The site on this fatty acid-binding DegV-like protein from Mycoplasmatota poses a problem of mixed chemistry. Nonpolar side chains lie along a helix, a loop and a strand, with positively charged lysines and an arginine among them. A binder, here a helical minibinder of 92 residues, has to accommodate both kinds of surface.

Target sequence: MKKLGIIIDSFACITQQQANELGYHLLPLQVEINDQLTKEETINNLKLLEDISVAQTTKTSLPNLGLIEETLTYCARTYEHTIFIGISEHLSSTPKYIDSFSQEHGNIHVIKNNLVGSQIKEAILLAQSVYEQTQDINKVKSALAKFISKCSTYILPATLDHMIKGGRLTGIKKLLLSTIKMVPLLKYEPEGTVSVAALKRTQKGALDKLVEKITDEVKGIKNASYEIICGIDKNINEKLEKITQNLNIINREITPAAIAIHTGPDAVCLTSMPNKEDI

Starting design: SIEEVKLVADLGVAAYDALEKDEGLKERYRKLARKIRRENSYGDPANGEEFREIMRAAMKDSLNAKMQRMIDLVASSPEYLKALAELMDLMQ

In silico complex, binder last:
Amino acid sequence: MKKLGIIIDSFACITQQQANELGYHLLPLQVEINDQLTKEETINNLKLLEDISVAQTTKTSLPNLGLIEETLTYCARTYEHTIFIGISEHLSSTPKYIDSFSQEHGNIHVIKNNLVGSQIKEAILLAQSVYEQTQDINKVKSALAKFISKCSTYILPATLDHMIKGGRLTGIKKLLLSTIKMVPLLKYEPEGTVSVAALKRTQKGALDKLVEKITDEVKGIKNASYEIICGIDKNINEKLEKITQNLNIINREITPAAIAIHTGPDAVCLTSMPNKEDI
Amino acid sequence: SIEEVKLVADLGVAAYDALEKDEGLKERYRKLARKIRRENSYGDPANGEEFREIMRAAMKDSLNAKMQRMIDLVASSPEYLKALAELMDLMQ
């Protein structure tokens, strides 16, 4: 029975050690803080977020190109099929770079997605189970598409400044949102973009809207699971915990630095995902 | 311009606050906002007239010369009418 090759990036919210234990190939997104590239692949922790909060400059980039090519070459040679699940093509050129390499081998598959954290881990478990049972990559892709379509991700950032500077907002909407004094709620959209889903006068109003929207989206999913991904602000973290206390929270993570540079180091995120049996 | 966009944002916040106090006007505005966003209704001059009526009724006691100019600026521009409708939809 052949194993499915698994490649992930920082969006999975797992350390190099965890990836090694699971047999996943981790391609960490690169992070620069005050023009210094991070040297620790295992650190997506509170210290990095604190450094980001006081940094004059921060920047993300795709994983080390040599590591990408080495990993893809190894996977293409070792596995009959390999999947990549990570940052969307609308947020990074990583998926496109991997996809162009796959044209030479045909057995590396970039999974189009809008997943983060445990959504990626659960998608991989599903993919591995389907591949073990069927040895059919097309059935893996079909199961993943169904799983992904039932996932939701909402983000309450500290500000829109990082989104605006990064060019993720354009046109007259950019100008309106940059001047308005309201609290934004963001959504990681099915097509892999990030949009403003709501504007509220207060942080409490934004948190209430977040829970309203995500619980509405899981209607029709039996036993939906949730994950909290949070940063350095104890007050907002505590508020999120309180308003989600009756939800089935299966995991809690600290925002990866590669994400926090764009959403802010104190941003909070709530995700939802279906039970594997609902696929 | 940047100054005009700031005025539109300020109007949006003021309009939202005023409409939250009057469910009848709030619903009337929602109907107008839906009409503005449809392609076949986008440039209809009646949209600006309806917008003026709703805003004047909603802001009656807080309506000053500056606010009136902002209402007129938005009412005369299909682009600003659409942008404000989108902004206020997000505030719900």

All structures and outcomes below are computed predictions, with no binding measurements behind them. Each variant is made from the best design so far and compared with it. Residues numbered above 92 belong to the target, and the others named belong to the binder.

## Variant 1: M91Q

Q: Binder M91, in helix 5, rests against target M182. What happens when it becomes glutamine?

A: The replacement is computed to be unfavorable, so M91 stays. The model cannot place this variant reliably, leaving its contacts unknown. A polar amide probably substitutes poorly for methionine against a nonpolar partner.

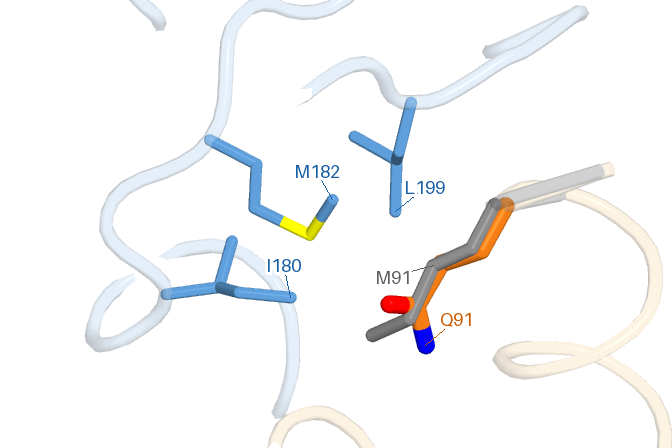
M91Q with target I180, M182 and L199, showing the old side chain in gray, the new one in orange and target residues in blue. Here and below, any dashes link polar atoms that lie close in one sampled model; the text counts only contacts that most of the models share.

## Variant 2: L87I

Q: Binder L87, also in helix 5, contacts target I180. How does its isomer isoleucine fare?

A: L87I is computed to be favorable and is carried forward. I87 lies against L176 and L177 on the target helix. Binder A9 gains contact with I180 and Y16 with R201, while A83 leaves I172. Branching nearer the backbone may fit the two leucines better and let helix 1 settle against the target.

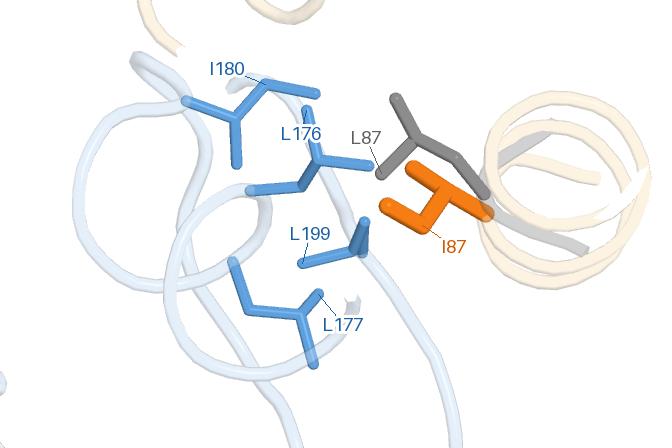
L87I with target L176, L177, I180 and L199.

## Variant 3: I87V and M91W

Q: Binder I87 meets target L176 and L177, while M91 now touches I180, M182 and L199. What follows from shrinking the first to valine and enlarging the second to tryptophan?

A: The pair is computed to be strongly unfavorable and is dropped. No trustworthy bound arrangement emerges. Valine might leave a gap and tryptophan might crowd its neighbors, but their effects cannot be separated.

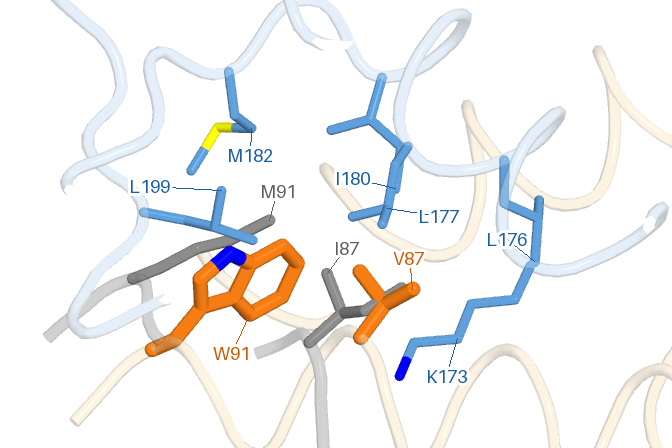
I87V and M91W with target K173, L176, L177, I180, M182 and L199.

## Variant 4: Y16H

Q: In binder helix 1, Y16 leans on target M182 and R201. What does the smaller ring of histidine do?

A: This change is computed to be favorable, and H16 is kept. It only grazes the same two residues, so added contact does not explain the gain. Perhaps a smaller ring is easier to accommodate beside R201.

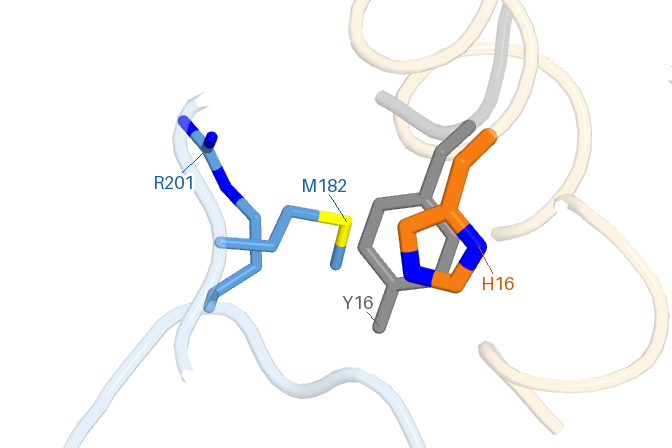
Y16H with target M182 and R201.

## Variant 5: Q92D

Q: The binder's terminal Q92 forms hydrogen bonds through its backbone to target K200 and K209. Does aspartate change the prediction?

A: Q92D is computed to be about neutral, and Q92 remains. The same hydrogen bonds persist, probably because they do not depend on the side chain.

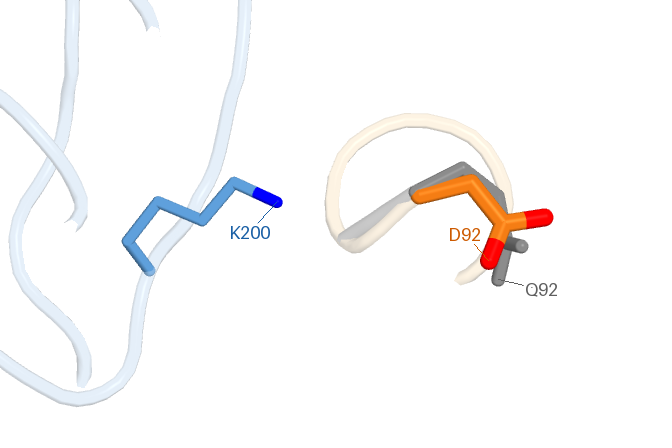
Q92D with target K200.

## Variant 6: D10N

Q: Binder D10, in helix 1, lightly brushes target K181. What is the effect of uncharged asparagine?

A: It is computed to be unfavorable, so D10 is retained. N10 skims T179, and binder V5 and A9 pick up I172 and T179, respectively. However, V13 loses M182, and E86 loses its packing and salt bridge with K173. The negative charge may help orient the binder on this lysine-rich surface.

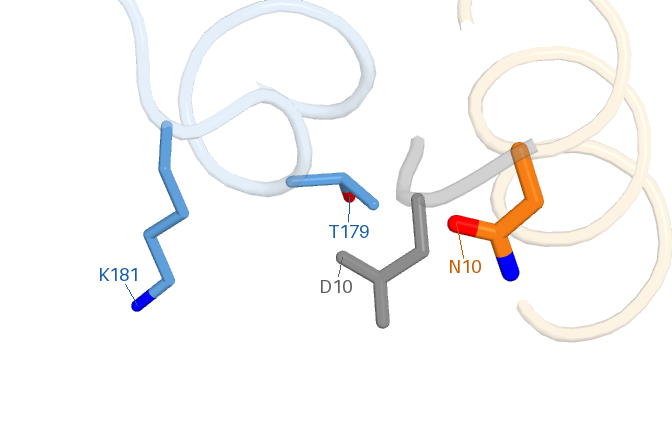
D10N with target T179 and K181.

## Variant 7: H16Y and I36M

Q: Binder H16 grazes target M182 and R201, while I36 in helix 2 has no consistent target contact. How do tyrosine at 16 and methionine at 36 perform?

A: Together they are computed to be unfavorable, and neither is kept. Neither new residue holds a target contact, and binder V13 loses M182 while I87 loses K173. This agrees with the earlier preference for histidine, although I36M may also contribute.

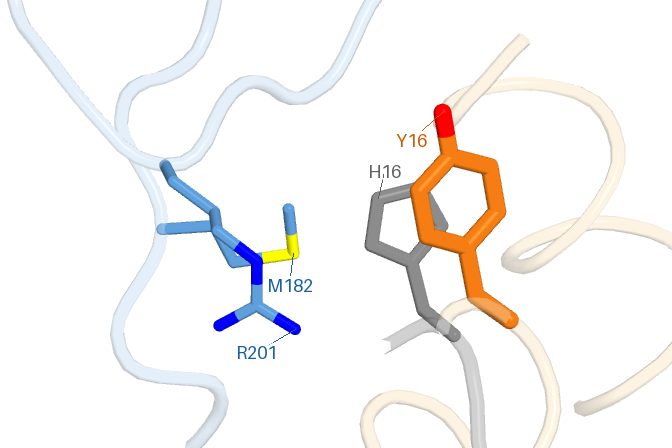
H16Y with target M182 and R201.

## Variant 8: D17R

Q: Binder D17, in helix 1, forms a salt bridge with target R201. What comes of reversing its charge with arginine?

A: The reversal is computed to be roughly neutral, and D17 stays. R17 puts a positive charge near R201, so the contacts do not explain the tolerance. Water may screen both the attraction and the repulsion.

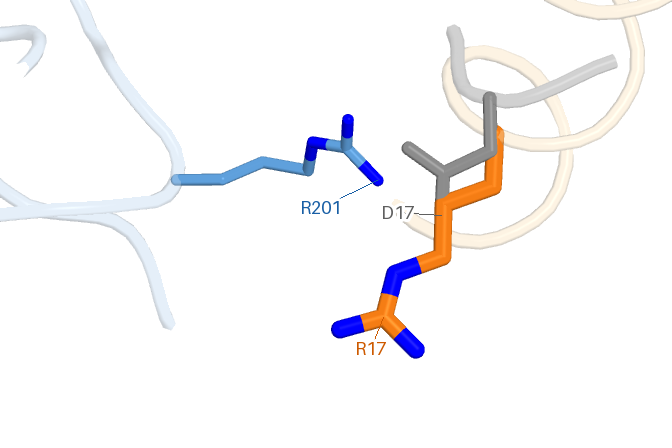
D17R with target R201.

## Variant 9: E79Y

Q: Binder E79, in helix 5, just reaches target I172. How does an aromatic tyrosine compare?

A: E79Y is computed to be unfavorable and is set aside. Y79 makes only glancing contact with I172, while binder K6 loses T179 and V13 loses M182. The ring seems to disturb the fit elsewhere without adding useful packing.

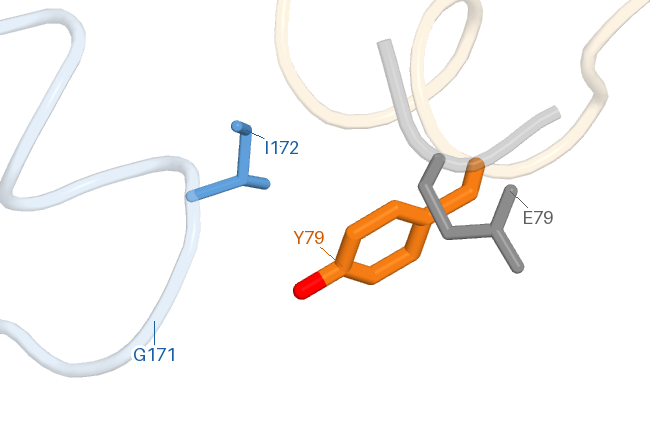
E79Y with target G171 and I172.

## Variant 10: I2L

Q: Near the start of binder helix 1, I2 has marginal contact with target L175. What does leucine do here?

A: The result is computed to be essentially unchanged, so I2 remains. L2 brushes T179 instead, apparently trading one faint contact for another.

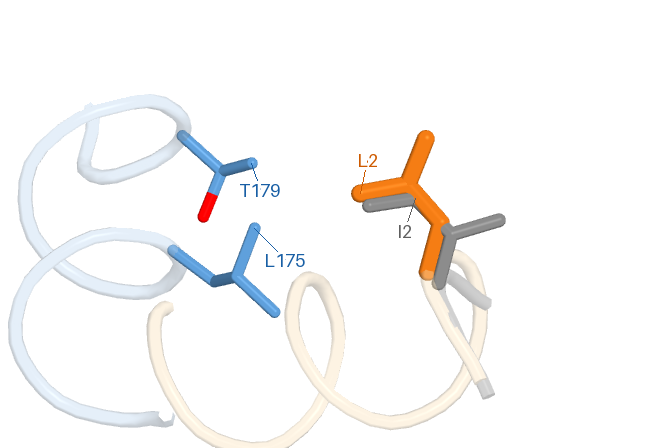
I2L with target L175 and T179.

## Variant 11: V5M and A9Y

Q: In binder helix 1, V5 sits against target L175 and L176, and A9 against I180. What happens with the larger methionine and tyrosine?

A: This variant is computed to be strongly unfavorable and is discarded. M5 keeps only L176, Y9 meets L176 and I180, and the binder shifts. K6 loses T179, V8 loses L176 and V13 loses I180. The extra bulk probably displaces helix 1, though neither replacement can be blamed individually.

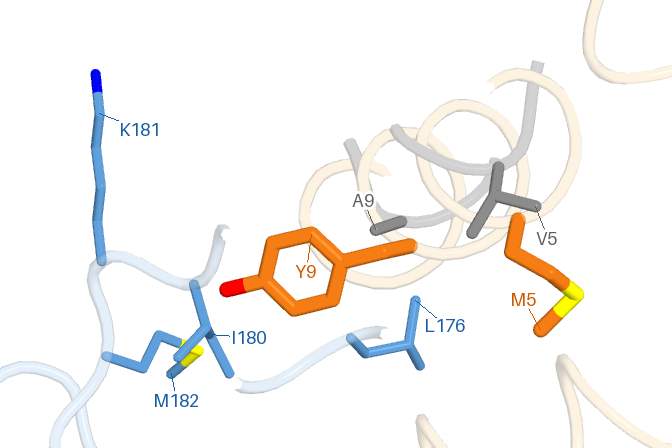
V5M and A9Y with target L176, I180, K181 and M182, with the old binder superimposed on the new pose.

## Variant 12: L90M

Q: Binder L90, in helix 5, covers target strand residues V196, A197, A198 and L199, and shares a backbone hydrogen bond with L199. How does methionine fare?

A: Methionine is computed to be unfavorable, leaving L90 in place. M90 preserves the hydrogen bond and the other contacts but loses A197. Branched leucine likely matches the strand better than a flexible, linear side chain.

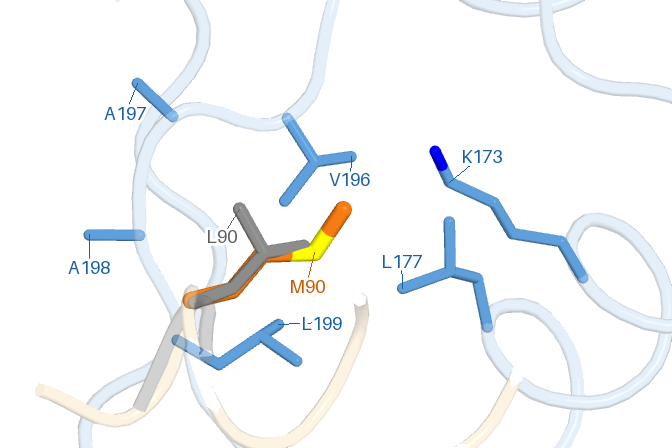
L90M with target K173, L177 and V196 through L199.

## Variant 13: I2T and I87L

Q: Binder I2 skims target L175, and I87 contacts K173, L176 and L177. What results from threonine at 2 and leucine at 87?

A: The combination is computed to be unfavorable and is not adopted. T2 has no lasting target contact, and L87 returns to I180. Binder A9 loses I180, V13 loses M182 and E86 loses its packing against K173. Variant 2 suggests that position 87 is responsible, but I2T is not tested alone.

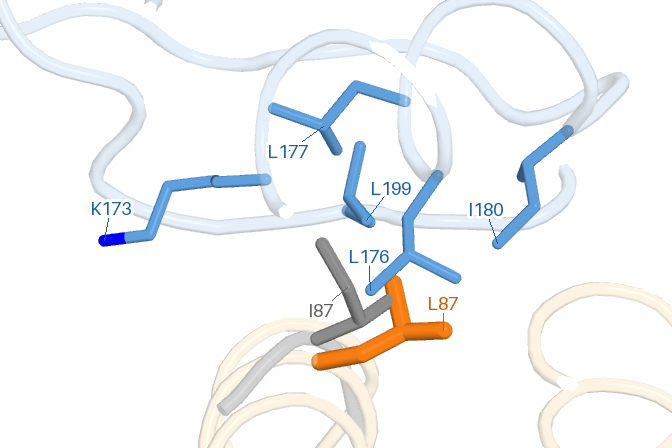
I87L with target K173, L176, L177, I180 and L199.

## Variant 14: G12M and A85V

Q: Neither binder G12 in helix 1 nor A85 in helix 5 consistently touches the target. What do methionine at 12 and valine at 85 change?

A: They are computed to be favorable, and both are carried forward. M12 reaches target L176 and I180, V85 makes no regular contact, and E86 no longer packs against K173. Methionine plausibly fills an empty space and supports the helix better than glycine, but the gain can only be assigned to the pair.

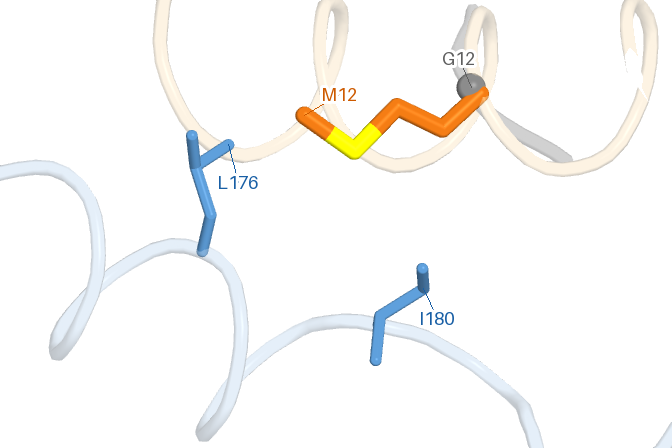
G12M with target L176 and I180.

## Variant 15: E86K and L90E

Q: Binder E86 forms a salt bridge with target K173, and L90 lies across V196 through L199, hydrogen bonding to the L199 backbone. How do lysine at 86 and glutamate at 90 fare?

A: The pair is computed to be strongly unfavorable and is rejected. Its placement is too uncertain to assign contacts. Lysine may repel K173, and glutamate would be costly to bury against the nonpolar strand. Either or both could matter.

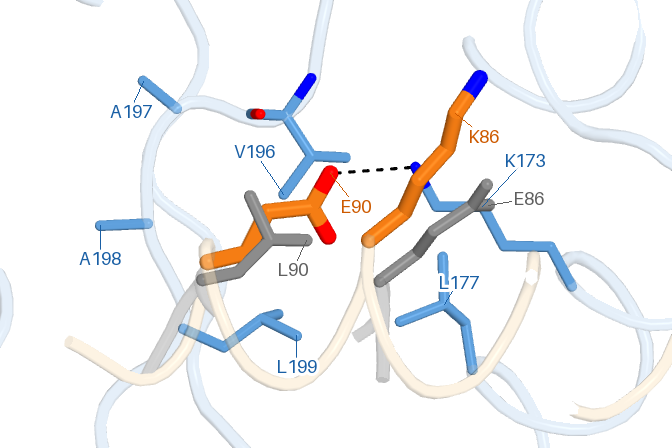
E86K and L90E with target K173, L177 and V196 through L199.

## What the predictions favor

The best design overall carries G12M, Y16H, A85V and L87I. It is computed to be far more favorable than the start, with a confidently modelled interface.

Final design: SIEEVKLVADLMVAAHDALEKDEGLKERYRKLARKIRRENSYGDPANGEEFREIMRAAMKDSLNAKMQRMIDLVASSPEYLKALVEIMDLMQ

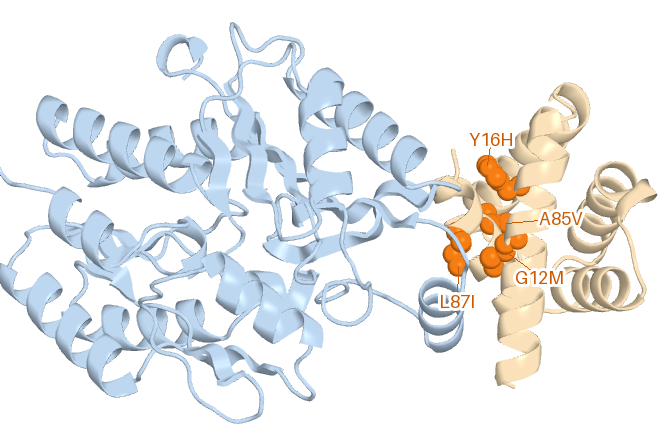
The final complex, with the target pale blue, the binder pale orange and side chains that differ from the start as orange spheres.

The predictions favor closely fitted nonpolar side chains on two binder helices. On helix 5, that means isoleucine at 87 against target L176 and L177, leucine at 90 on the strand, and methionine at 91 against M182 and L199. On helix 1, compact V5, V8, A9 and V13 surround L176 and I180, with room for methionine at 12 and a preference for histidine over tyrosine at 16.

Around this core, the predictions favor keeping acidic D10 and E79, and possibly E86 opposite target K173. Positions 2, 17 and 92 tolerate the single replacements tried. The changes to avoid are enlarging 5 and 9 together, reshaping the side chains at 87, 90 and 91, and bringing polar or charged groups into that nonpolar patch.